Mutations in a minibinder against an Actinomycetes protein-tyrosine-phosphatase

The starting design is a helical minibinder of 63 residues, modelled with its second and third helices against a protein-tyrosine-phosphatase from Actinomycetes.

Target sequence: MPTPYRILMICTGNICRSIMAEIIVREEAAARGLDPSTIEIRSAGVSTEETGNGIDYRAQGELARAGYPTPVHRAHQATRAELSQADLILAMTTGHVWGLERLCQRFGLHNLPVLLFRTFDDVCNPQRIITTEVADQILDVEDPWYGGPQDFVTTRETLERCAPAIVDYVEQQLSR

Starting binder: SNLRKAIEAFDRLKENWIPGDDPAAHKTDEYLGHLIRKTKDPEEKRQIRIVQKEARDYVEARS

On helix 2, binder D22 pairs with target R102 and R106, and binder E30 reaches target T12 and R17. Binder H26, D29, H34, I36 and R37 rest against target V46, W98, Y146, Q137 and E142, respectively. From helix 3, binder R56, V59 and E60 gather around target W98.

All structures here are predicted, and every change in binding is computed from them rather than measured. Each candidate is made from, and compared with, the best design so far, called the incumbent. Mutations are always on the binder.

Candidate 1. R56D replaces a helix 3 arginine that lies against target W98. Once it is introduced, the predicted interaction with the target weakens sharply, and the starting design stays the incumbent. The variant cannot be placed reliably, so its contacts are unknown. A long arginine can cover an indole ring and offer it a positive charge, and a short, negative aspartate probably does neither.

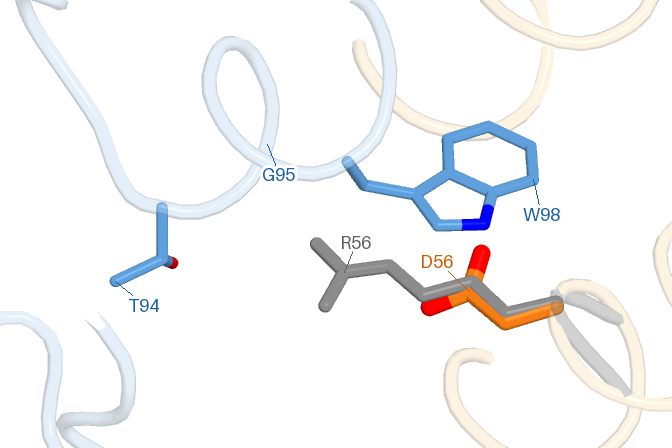
R56D, with the variant laid onto the earlier design's pose, showing the old side chain in gray, the new one in orange and target T94, G95 and W98 in blue. The close-ups each come from a single predicted structure, whose polar contacts are dashed; the text goes by what most predictions agree on, which may be fewer bonds.

Candidate 2. E30S shortens a helix 2 glutamate that hydrogen-bonds to target T12 and forms a salt bridge with target R17, close to the like charge of target D143. The predicted effect on binding is unfavorable, and E30 stays. No dependable binding geometry emerges. Serine has neither the reach nor the charge for that salt bridge, a loss that presumably outweighs any relief from repulsion.

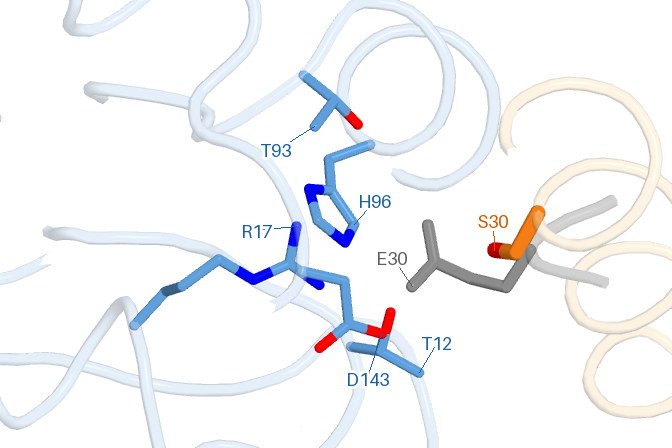
E30S with target T12, R17, T93, H96 and D143.

Candidate 3. R37H changes a helix 2 arginine that pairs with target D140 and leans on target E142. The expectation from the model is that R37H strengthens binding, and it joins the incumbent. H37 keeps the packing against E142 without the salt bridge, while binder Y31 gains contact with target Y146. A more compact side chain may let the helix settle better, even at the cost of a charge pair.

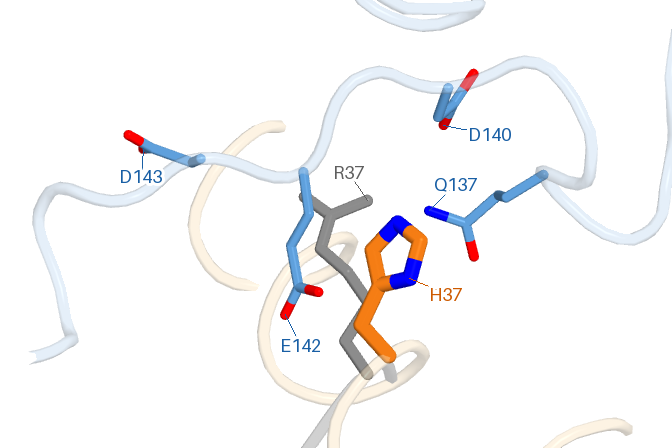
R37H beside target Q137, D140, E142 and D143.

Candidate 4. H37N puts a small amide in place of the histidine now resting on target E142. Predicted binding is about flat against the incumbent, which keeps H37. N37 still touches E142 and adds a hydrogen bond to target Q137. The position seems to accept either compact polar residue, and the added bond brings no evident advantage.

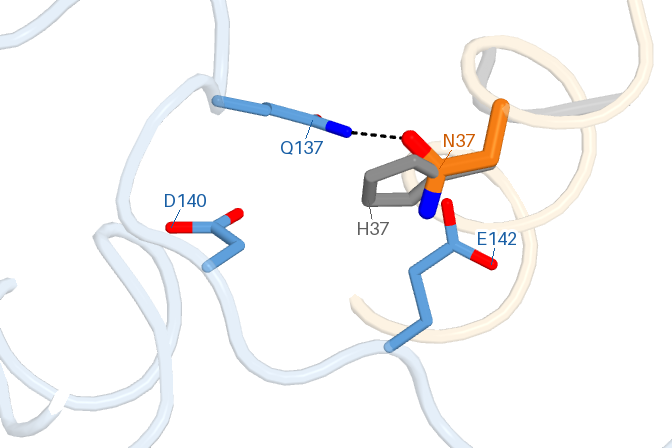
H37N beside target Q137, D140 and E142.

Candidate 5. D22A/E30F removes two acids from helix 2. D22 forms salt bridges with target R102 and R106, while E30 pairs with target R17, hydrogen-bonds to target T12 and H96, and touches target D143. With both mutations in place, the modelled interaction is far weaker, and neither is kept. The binder has no trustworthy placement. Lost charge pairing and a bulky ring in a polar site are both plausible causes, but their shares cannot be separated.

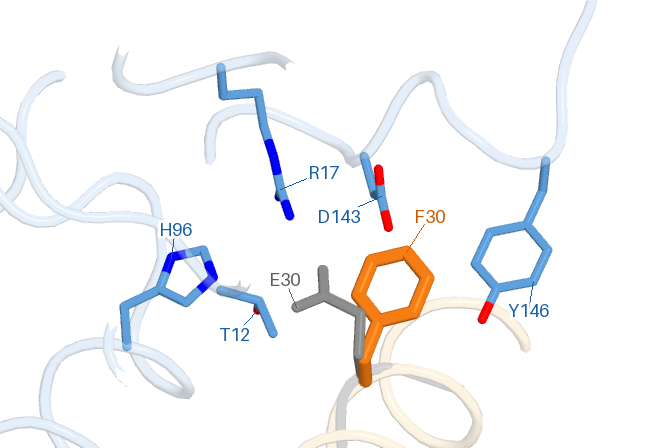
E30F, with the variant superposed on the earlier design's pose, among target T12, R17, H96, D143 and Y146.

Candidate 6. Y31M exchanges the helix 2 tyrosine that lies against target Y146 for a flexible methionine. The computed effect on binding is negligible, so the incumbent stands. M31 only grazes Y146, which suggests that the contact between the two rings contributes little.

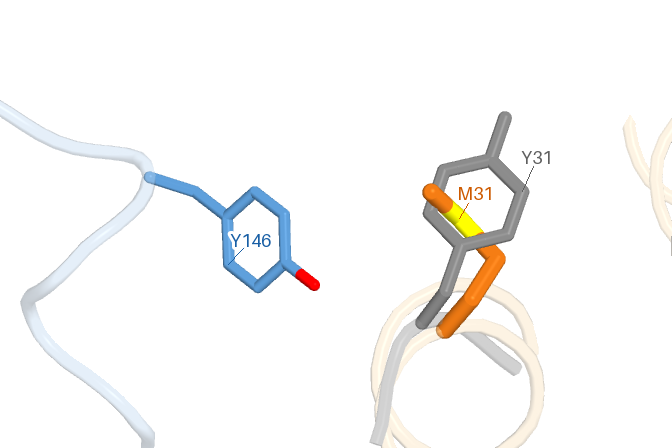
Y31M next to target Y146.

Candidate 7. R49Y/R56F makes two helix 3 arginines aromatic. In the incumbent, R49 lies along target A135 and D136, bonding to the backbone of the first and pairing with the charge of the second, while R56 covers target W98. The prediction is that the pair weakens binding greatly, and it is dropped. The resulting complex is too uncertain to read. Rings may be poor substitutes for the arginines' charge and flexibility, though either mutation could account for the loss.

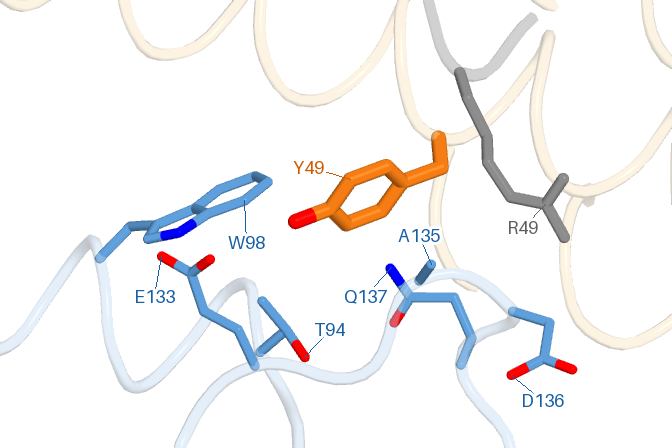
R49Y with target T94, W98, E133, A135, D136 and Q137.

Candidate 8. K45R/E60D makes two charge-preserving swaps on helix 3. K45 has no consistent partner on the target, and E60 hydrogen-bonds to target W98. Predicted binding is up by a large margin, and both mutations enter the incumbent. R45 engages target D136 through a salt bridge and a hydrogen bond to its backbone. D60 keeps the bond to W98, packs against that residue and pairs with target R102. Binder H26 loses contact with target G99, as does binder Y31 with target Y146. The new charge pairs plausibly anchor helix 3 at both ends, but neither mutation can be credited alone.

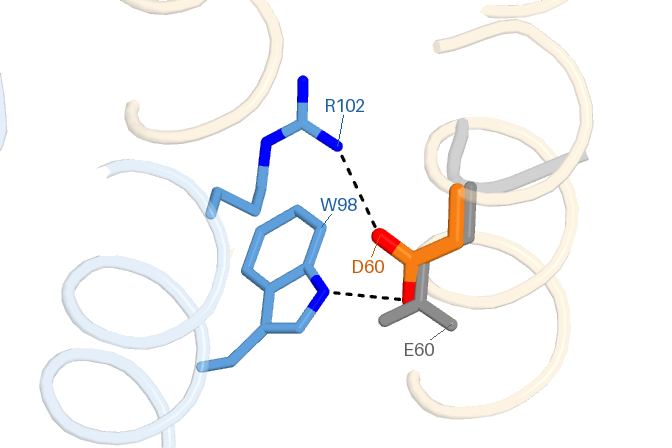
E60D with target W98 and R102.

Candidate 9. H37D places an acid where histidine rests on target E142. Once it is introduced, the computed interaction weakens severely, so H37 remains. D37 hydrogen-bonds to target Q137 but sits against the negative E142. Binder E30 loses its links to target R17 and H96, and binder H26 leaves target S47, although binder R56 gains a hydrogen bond to target T94. Since the similarly sized asparagine is tolerated, charge repulsion is the likely cause, apparently unsettling the helix well beyond this position.

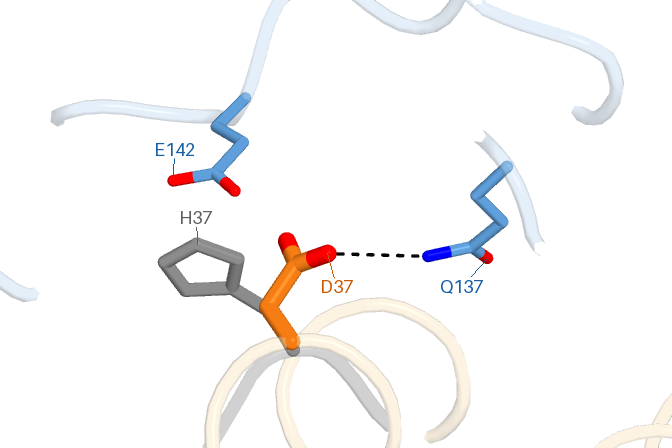
H37D beside target Q137 and E142.

Candidate 10. P23I replaces a proline early in helix 2 that only brushes target S47, T48 and E49. The modelled effect on binding is favorable, and I23 is carried forward. The isoleucine packs against E49, and binder Y31 regains target Y146. A larger, branched side chain probably fills space beside this target loop that proline leaves open.

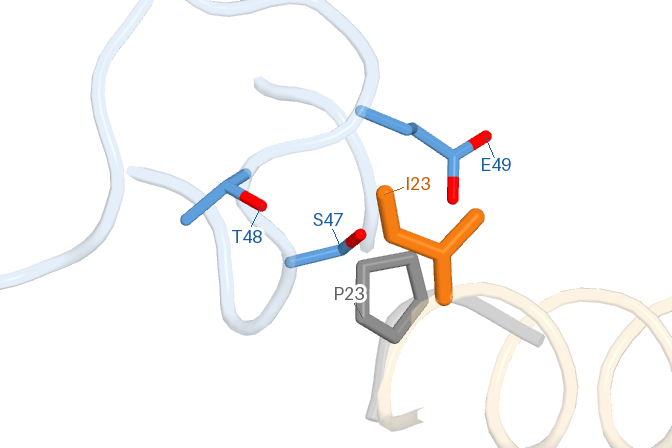
P23I facing target S47, T48 and E49.

Candidate 11. V59M lengthens a helix 3 valine that sits against target W98. This mutation is expected to weaken binding, and the incumbent keeps V59. M59 still meets W98, while binder Y31 loses target Y146. That contact seems dispensable in candidate 6, so the contacts do not readily explain the decline.

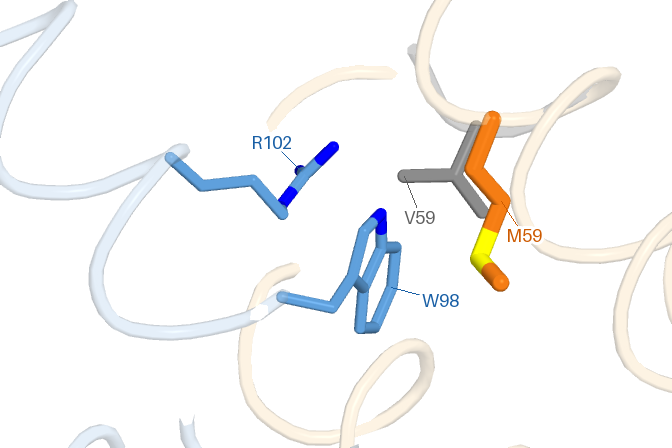
V59M near target W98 and R102.

Candidate 12. R45K/R49I alters both arginines that form salt bridges with target D136, whose backbone also takes a hydrogen bond from R45. Computed binding is roughly level with the incumbent, which stays as it is. K45 and I49 both rest against D136 without those polar links. Packing may therefore be enough here. This hints that E60D matters more in candidate 8, though R49I could be masking a cost of R45K.

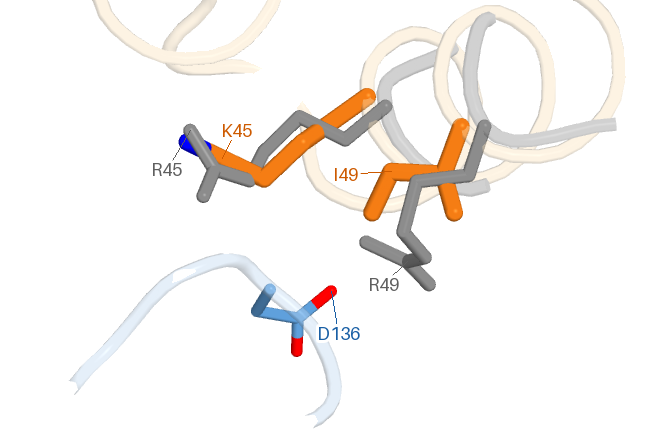
R45K/R49I around target D136.

Candidate 13. R45K/D60Y changes the arginine bonded to target D136 along with the aspartate that engages target W98 and R102. With these introduced, the predicted interaction becomes much weaker, and the pair is set aside. K45 holds no stable contact, and Y60 merely skims target Q105. Given candidate 12, losing the aspartate is the likelier cause, although D60Y is not tested alone.

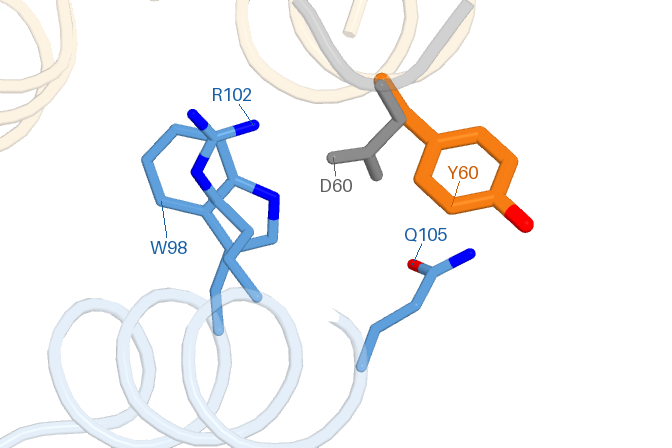
D60Y with target W98, R102 and Q105.

Candidate 14. H34L substitutes leucine for the helix 2 histidine that lies against target Y146. The computed effect on binding is unfavorable, so H34 is retained. L34 still contacts Y146, but binder K27 loses its packing against target E49, binder E30 its hydrogen bond to target H96, and binder Y31 its contact with Y146. The flat, polar histidine may help seat the helix so that these neighbors reach their partners.

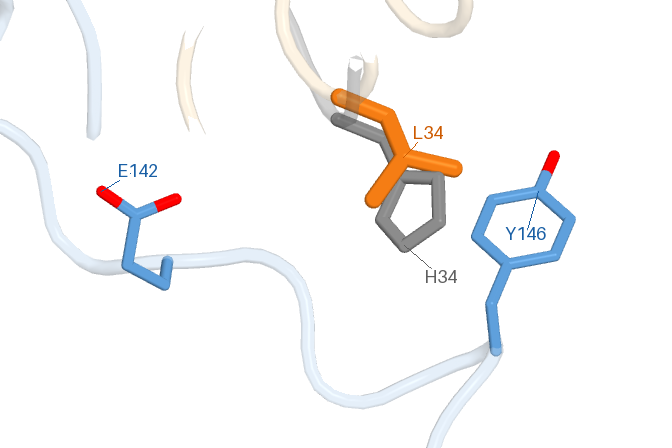
H34L near target E142 and Y146.

Candidate 15. E30Q/H34F neutralizes the glutamate held by target T12, R17 and H96, and enlarges the ring that meets target Y146. Predicted binding is far down against the incumbent, and neither mutation is adopted. Q30 packs against and hydrogen-bonds to target T12 and D143, but lacks the links to R17 and H96. F34 stays on Y146. A need for the negative charge would fit the other variants at position 30, yet replacing H34 may also contribute.

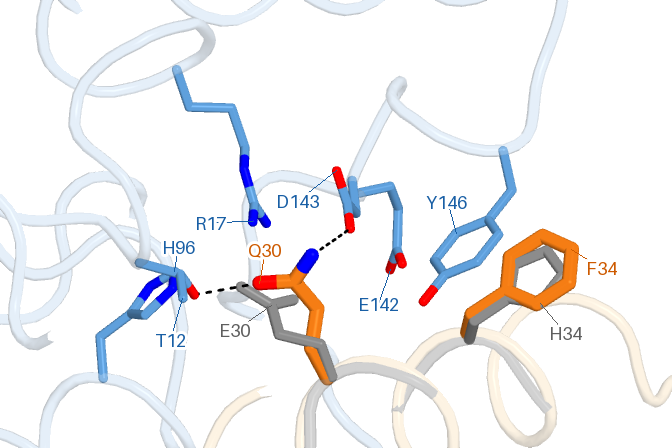
E30Q/H34F among target T12, R17, H96, E142, D143 and Y146.

Candidate 16. K27F replaces a helix 2 lysine that lies along target E49 and forms a salt bridge with it. The model suggests that K27F leaves binding essentially unchanged, and K27 stays. F27 makes only glancing contact with target E49 and Y146. The salt bridge apparently adds little, perhaps because water competes well for both charges.

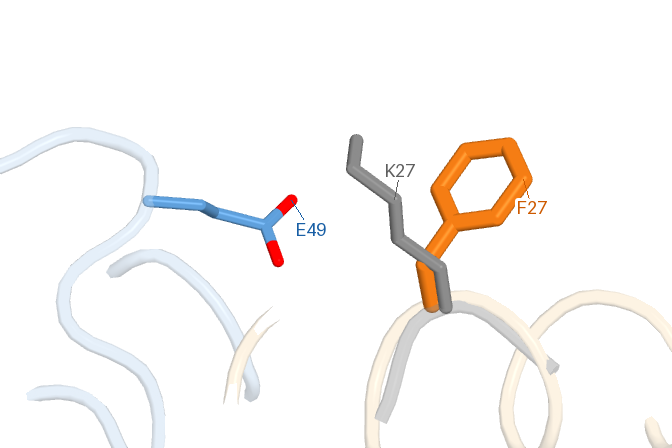
K27F next to target E49.

The best design overall is candidate 10, which carries P23I/R37H/K45R/E60D. Its interface is modelled with confidence, and it is predicted to bind far better than the starting design.

Final binder: SNLRKAIEAFDRLKENWIPGDDIAAHKTDEYLGHLIHKTKDPEERRQIRIVQKEARDYVDARS

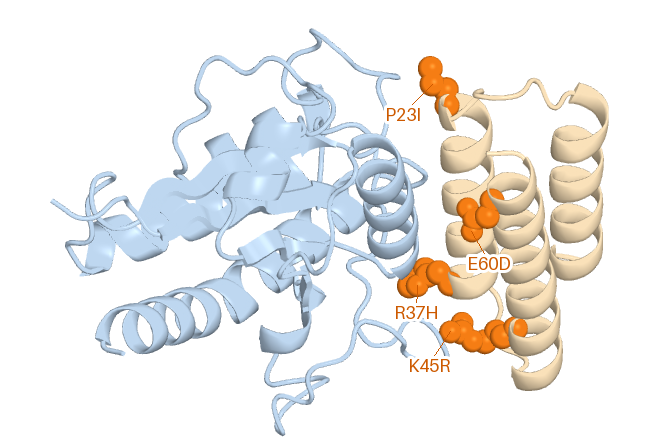
The whole final complex, with the target in pale blue, the binder in pale orange and the side chains that differ from the start as orange spheres.

On binder helix 2, the predictions favor a glutamate at position 30 that reaches target T12, R17 and H96. They prefer histidine to leucine at 34 against target Y146, and isoleucine to proline at 23 against target E49. Position 37, beside target E142, does best with a compact, neutral polar residue such as histidine or asparagine. An acid at 22 facing target R102 and R106 seems worth keeping, though its role is never isolated.

On binder helix 3, the predictions favor surrounding target W98 with arginine at 56, valine at 59 and, on the evidence of paired mutations, an aspartate at 60 that also reaches target R102. Arginines at 45 and 49 suit target D136, but lysine and isoleucine together serve about as well. Binder positions 27 and 31 also tolerate the substitutions tried.

The changes to avoid, by these predictions, are aspartate at 37 or 56, loss of the carboxylate at 30 and methionine at 59. Aromatic residues at 49, 56 and 60 also warrant caution, although they appear only in double mutants.